The target is a putative restriction endonuclease domain-containing protein from Anaerolineae.

Target sequence: MVQERQFIDAAVFDQWVAAQPGDHHYELIHGEIFEKAMVTKDAHGISVSILIGYLTQHLIAHDIEGYVTGETSGYLINDKRCIPDAALVLGQTPTGEAYSTNQPILVIEVISDDENSTELRALTLKREVYLDAGIVVWEGSITGRYVDVYTPDGRYRRVRDTLTLDALPGLSIPLDKVFR

Starting binder: MTDLEFMRRLLEAALKAAGIPISSSSDQYAILLDKFTREFGPQGVAARKRGRSVEEVAADLSEEFIEFVRKELSR

The predicted pose of the binder on its target:
């Protein structure tokens, strides 16, 4: 039914996660645990996969040091444990840890219109965490067929045609390819 | 003023006009600001880029803003 809000000390969170069943991912934001299901709708997975593809291809094509992760990779960002749908890390090699201490320069969260209030609260809190840490945020809307771009300097724009990223000059992601 | 500060001030004007006291540090405020920005962000930021002030936009869209915040808080 409705899951109650659950809190845990960050110092013991990693051990607690290791003891849980393997069918969920967990985020820790301001001491509160949020569950993410491993199974999502195919439209969500398709959009995320295409965005990852464009980003990864750009890194490879231009010999740029870095990597792109999907929804099974966590990040430690200002002592919060976040699992974005995708993330871009530049100039670093992977840490090998479940919640990486490498800070992404971009995170992607793809949103469907059927998120419940707990899911929306988690997304709102994560956006603040990401922006406070200096991370660019792309929030995709499957039904709206757009990406909202939030930058750490407080700029906001809704993109419906072509995504770009200042950190990757020449990147050009046509959103009509992302949202089918 | 940044785009997001502009949107925050538009929301605050709407809440004041609607007579709704919500603490800016509450989860409820953060969620409402997120929903407000999703609904009106393109309009608000476009108006800001054209040089319009918070006061001008809030006056022009007052009924829409008030209706939105009242609807969201009644859910």
């Amino acid at each position: 039914m409705v899951q109650e809000r659950q809190f845990i000390d960050a110092a013991v969170f990693d051990q607690w996660v290791a003891a849980q069943p393997g069918d969920h991912h967990y985020e820790l934001i301001h001491g509160e645990i949020f569950e993410k299901a491993m199974v999502t709708k195919d439209a969500h997975g398709i959009s995320v996969s295409i965005l990852i593809g464009y980003l990864t291809q750009h890194l490879i094509a231009h010999d740029i040091e870095g990597y792109v992760t999907g929804e099974t990779s966590g990040y430690l960002i200002n002592d919060k444990r976040c699992i974005p749908d995708a993330a871009l890390v530049l100039g670093q090699t992977p840490t090998g840890e479940a919640y990486s201490t490498n800070q992404p320069i971009l995170v992607i969260e793809v949103i469907s219109d059927d998120e419940n209030s707990t899911e929306l609260r988690a997304l709102t809190l994560k956006r603040e965490v990401y922006l406070d840490a200096g991370i660019v945020v792309w929030e995709g809307s499957i039904t709206g067929r757009y990406v909202d771009v939030y930058t750490p300097d407080g700029r906001y724009r809704r993109v419906r045609d072509t995504l770009t990223l200042d950190a990757l000059p020449g990147l050009s992601i046509p959103l009509d390819k992302v949202f089918r | 003023m940044t785009d997001l500060e502009f949107m925050r001030r538009l929301l605050e004007a709407a809440l004041k006009a609607a007579g709704i006291p919500i603490s800016s540090s509450s989860d409820q405020y953060a969620i409402l600001l997120d929903k407000f920005t999703r609904e009106f962000g393109p309009q608000g930021v476009a108006a800001r880029k054209r040089g319009r002030s918070v006061e001008e936009v809030a006056a022009d869209l007052s009924e829409e803003f008030i209706e939105f915040v009242r609807k969201e808080l009644s859910r």

All structures and binding outcomes described here were computed, not measured.

The first variant combined Q28E and D34H, and its predicted binding was stronger than the starting design's. In the binder's second helix, D34 had formed a salt bridge with target R127 but lay near the like-charged target E139. Histidine kept the hydrogen bond to target T124 and packed against L123, T124 and R127, so better packing and less repulsion may have helped. Position 28 made no steady contact either way. This variant became the current lead.

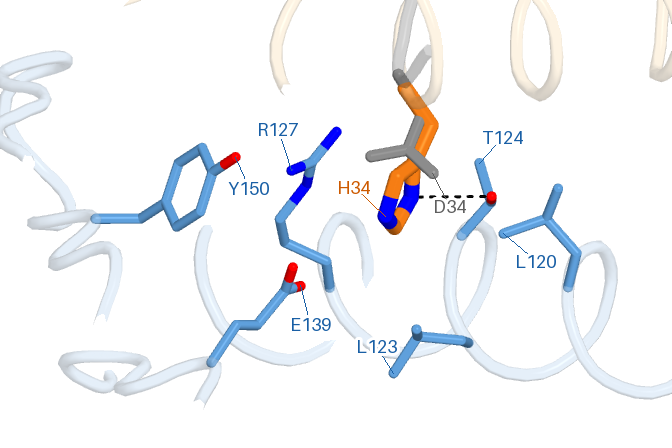
D34H near target L123, T124, R127 and E139, with the old side chain gray, the new one orange and target residues blue. Only one of the repeated predictions is pictured each time, with dashes for its possible hydrogen bonds; only those that persist from model to model count as bonds in the text.

I31V with P42S was predicted to weaken binding. In the second helix, valine touched target S117 and L120 in place of R121, while serine only grazed target Y156 and R158, against which proline had rested. Both smaller side chains may have fitted less snugly.

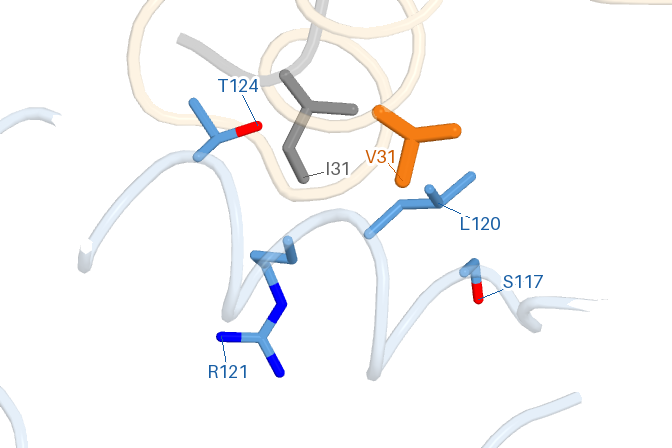
I31V beside target S117, L120, R121 and T124.

V45A with E67A was superior by the score, and both were carried forward. Alanine 45 still packed against target Y156, and position 67, in the third helix, had no steady contact. Binder A30 gained packing and a backbone hydrogen bond with target T124, although binder L4 lost contacts. The small alanine may have let the helix settle differently.

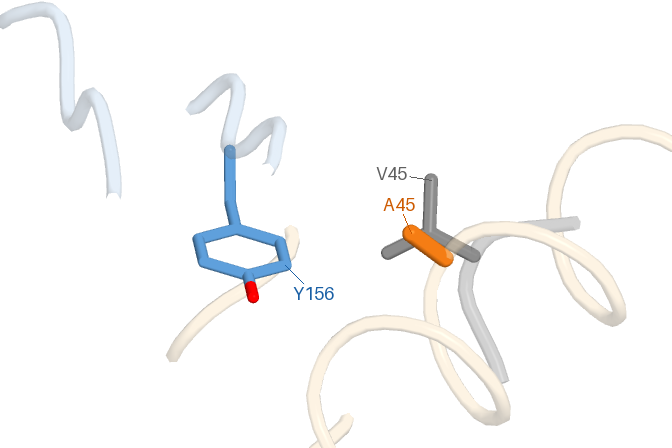
V45A next to target Y156.

For I31L with A45K, the predicted effect was strongly negative. Leucine retained target S117 and L120 but lost R121. Lysine hydrogen-bonded to the backbone of target Y156, yet brought its positive charge close to target R155, a likely source of repulsion.

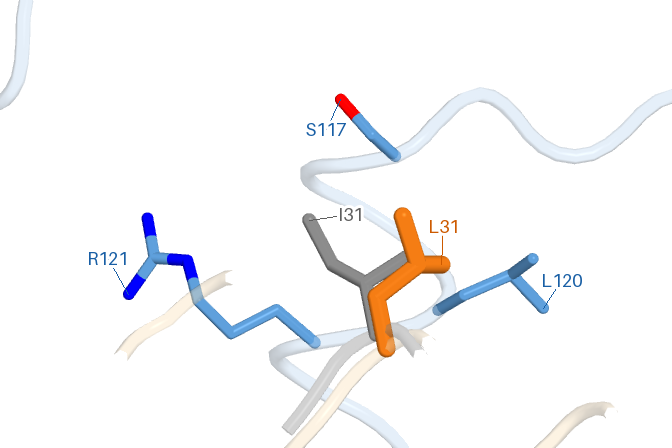
I31L with target S117, L120 and R121.

L4F, A30V and G41N together were expected to reduce affinity. Locally, each added contacts: phenylalanine in the first helix packed against target L131 and Y150, valine reached target R121 and L125, and asparagine hydrogen-bonded to target D148 and Y150. However, binder D27 lost its salt bridge to target R121, and binder H34 its hydrogen bond to target R127. Those losses may have outweighed the gains.

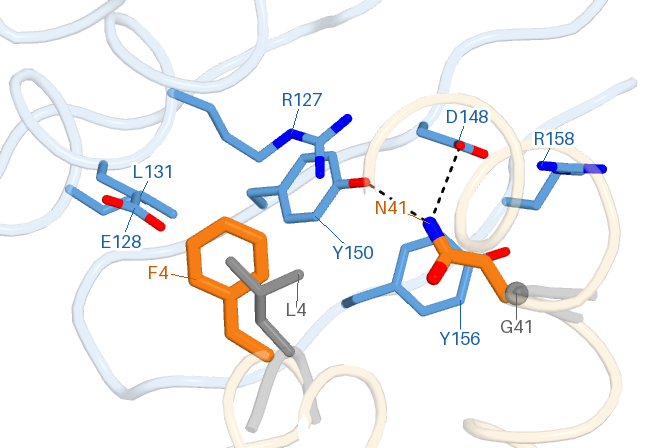
L4F and G41N among target residues including L131, D148, Y150 and Y156.

Predicted binding was much weaker with D3N and L4Y. Asparagine kept the backbone hydrogen bond to target G154, but lost the packing on R155 and the hydrogen bond to the Y156 backbone. Tyrosine lay against target E128, and binder D27 lost its salt bridge to target R5. The negative charge of D3 may have suited its place beside target R155.

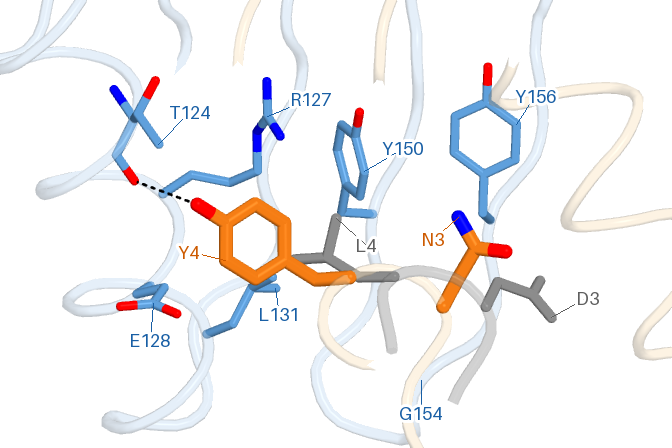
D3N and L4Y near target E128, G154 and Y156.

D27N with R38W proved far inferior by the score. Binder D27 had formed salt bridges with target R5 and R121, and binder R38 with target D113. The neutral replacements could form none, and the binder adopted a different pose, with tryptophan against target H62, P169 and G170. The charge pairs had probably helped to position the second helix.

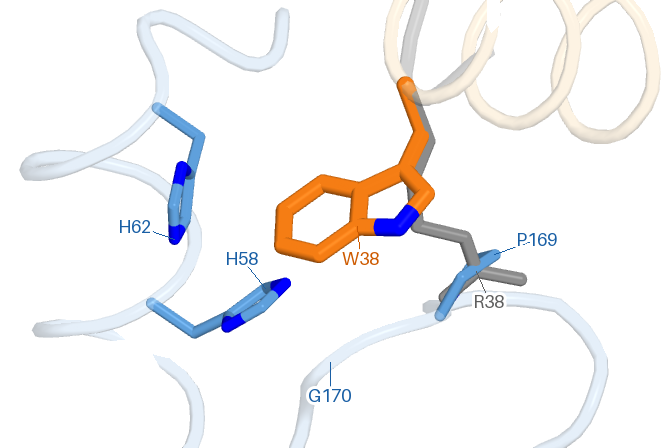
R38W near target H58, H62, P169 and G170, with the old binder laid onto the new pose.

Pairing H34D with A45E was predicted to weaken binding greatly. Aspartate regained its salt bridge to target R127, but gave up packing on L120 and L123 and again sat near the negative E139. Glutamate still packed against target Y156. The pose shifted, and binder D27 lost target R121. The result was consistent with an acid being poorly suited to position 34, though A45E may have contributed.

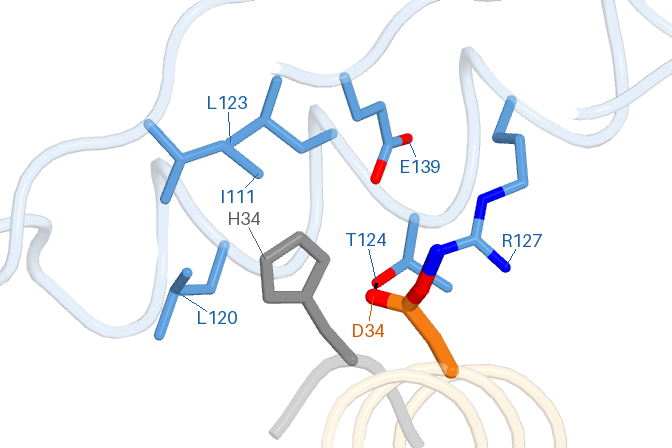
H34D among target L120, L123, R127 and E139.

The predicted effect of D27I, H34R and R38K was sharply negative. The variant could not be placed reliably on the target, so its contacts were unknown. Isoleucine could not replace the salt bridges of D27, and arginine 34 might have been repelled by target R127.

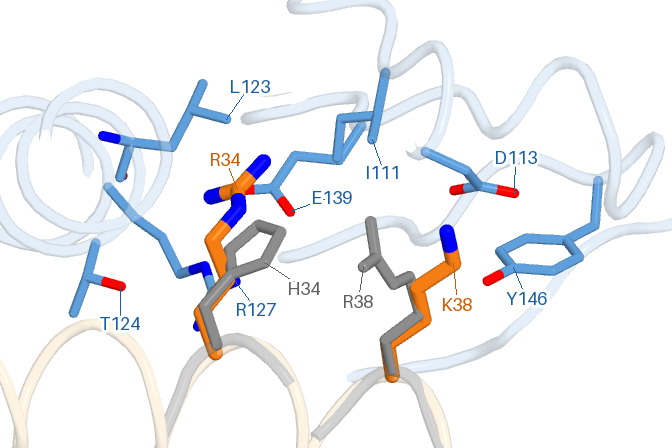
H34R and R38K near target D113, R127 and E139, with the variant laid onto the earlier design's pose.

A30L with R38E was expected to reduce affinity substantially. Leucine added packing against target L125. Glutamate preserved the backbone hydrogen bond to target R158 but lost the salt bridge to D113. Reversing the charge near that acidic residue was the likelier cause.

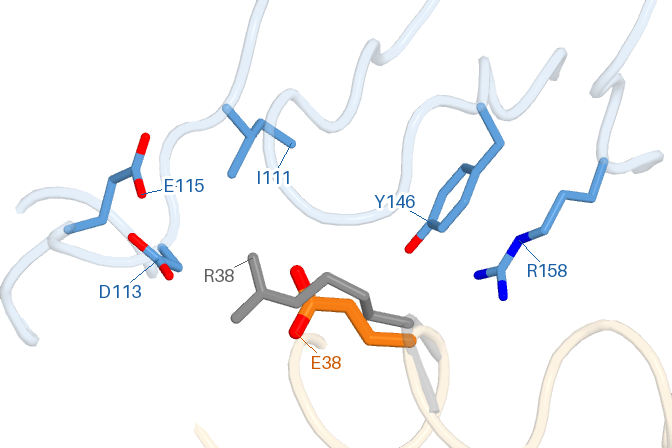
R38E near target D113, E115 and R158.

Combining I31V, P42S and A45E gave much weaker predicted binding. Valine lost target R121, and serine made only glancing contact with target R158. Glutamate stayed against target Y156, so its contacts revealed no clear fault. Still, both lysine and glutamate at position 45 had now accompanied large setbacks, suggesting that a long, charged side chain fitted poorly there.

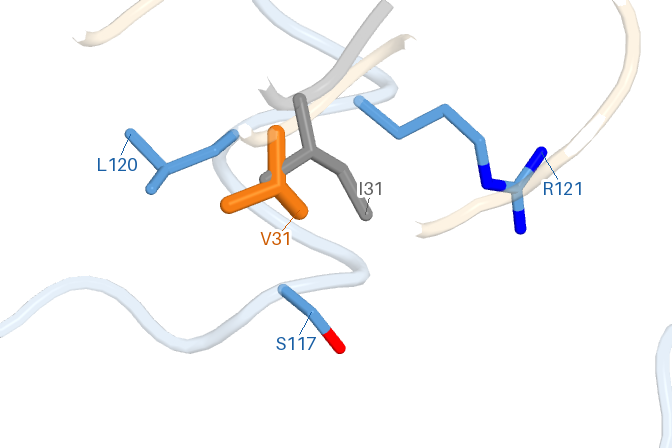
I31V alongside target S117, L120 and R121.

R8K, A30L and T37I together were expected to enhance affinity. Lysine formed a salt bridge with target E128, where arginine had made no steady contact. Leucine extended the packing from target T124 to R121 and L125. Isoleucine, replacing a threonine that had hardly met the target, packed against Y156 and made a backbone hydrogen bond to R158. Binder M7 also reached target Y156. Fuller nonpolar packing and the new charge pair plausibly shared the credit, and this variant became the current lead.

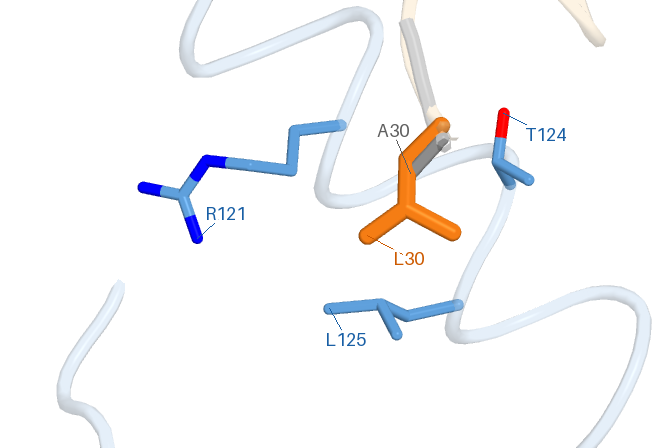
A30L against target R121, T124 and L125.

D3E with L30A was inferior by the score. Glutamate kept its charge but lost the packing on target R155 and the hydrogen bond to the Y156 backbone, hinting that side-chain length mattered too. Alanine no longer reached target L125, and binder M7 and I37 both lost target Y156.

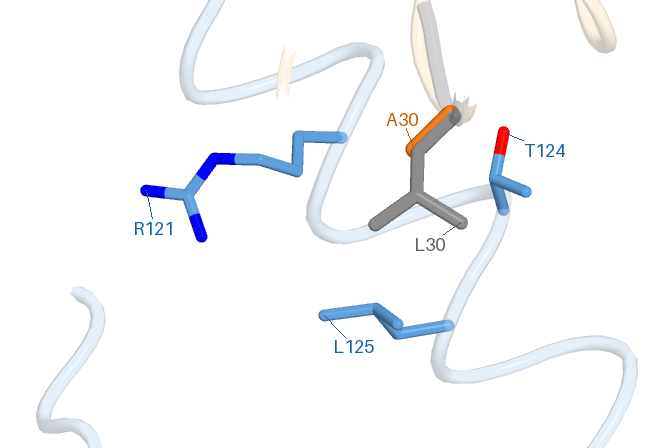
L30A beside target R121, T124 and L125.

With L4Q and H34M, the predicted effect was negative. Glutamine gave up leucine's packing against target R127 and E128. Methionine retained only target L123, whereas histidine had also touched I111 and L120. The flexible chain seemed to fill this site less well than the ring.

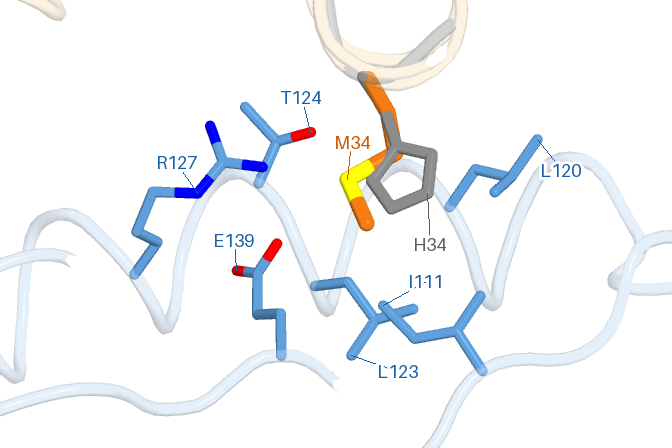
H34M among target I111, L120, L123 and R127.

I31T, K35L and R38F together were predicted to weaken binding severely, and no dependable pose emerged to explain why. Threonine put a polar group where isoleucine had packed against target L120, while K35 had only brushed the target. Phenylalanine removed the arginine at position 38, as other poorly scoring variants had done.

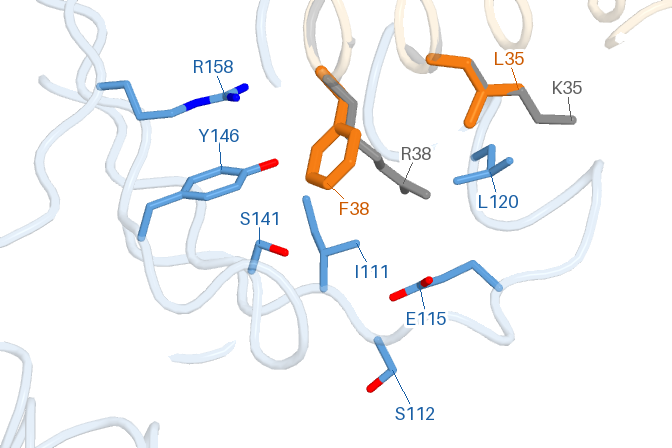
R38F and K35L near target E115, L120, Y146 and R158, with the variant laid onto the earlier design's pose.

The best design overall carried R8K, Q28E, A30L, D34H, T37I, V45A and E67A. Its predicted binding was much stronger than the starting design's, and its interface was modelled with confidence.

Final binder: MTDLEFMKRLLEAALKAAGIPISSSSDEYLILLHKFIREFGPQGAAARKRGRSVEEVAADLSEEFIAFVRKELSR

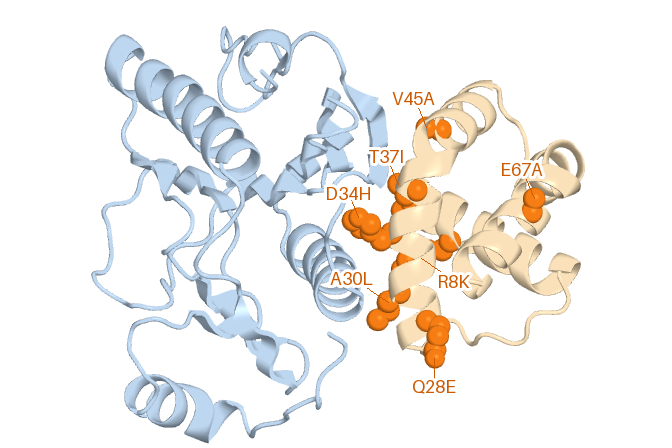
The whole final complex, with the target pale blue, the binder pale orange and side chains that differ from the start as orange spheres.

Because mutations were always tested in groups, the preferences at single positions remained inferences. Along the target helix spanning S117 to E128, the predictions favored close packing by binder L4, L30 and I31, with histidine at position 34 against target I111, L120 and L123. Around target Y156 and R158, they favored nonpolar binder residues: M7, I37, P42 and a small A45. They also favored well-placed charges, with binder D3 beside target R155, K8 paired with target E128, and D27 with target R5. Arginine was preferred at position 38, although only its backbone hydrogen bond to target R158 persisted in the best design. The changes to avoid, by these predictions, were replacing D27 or R38, putting an acid at position 34 or a long charged residue at 45, and adding aromatic bulk at position 4.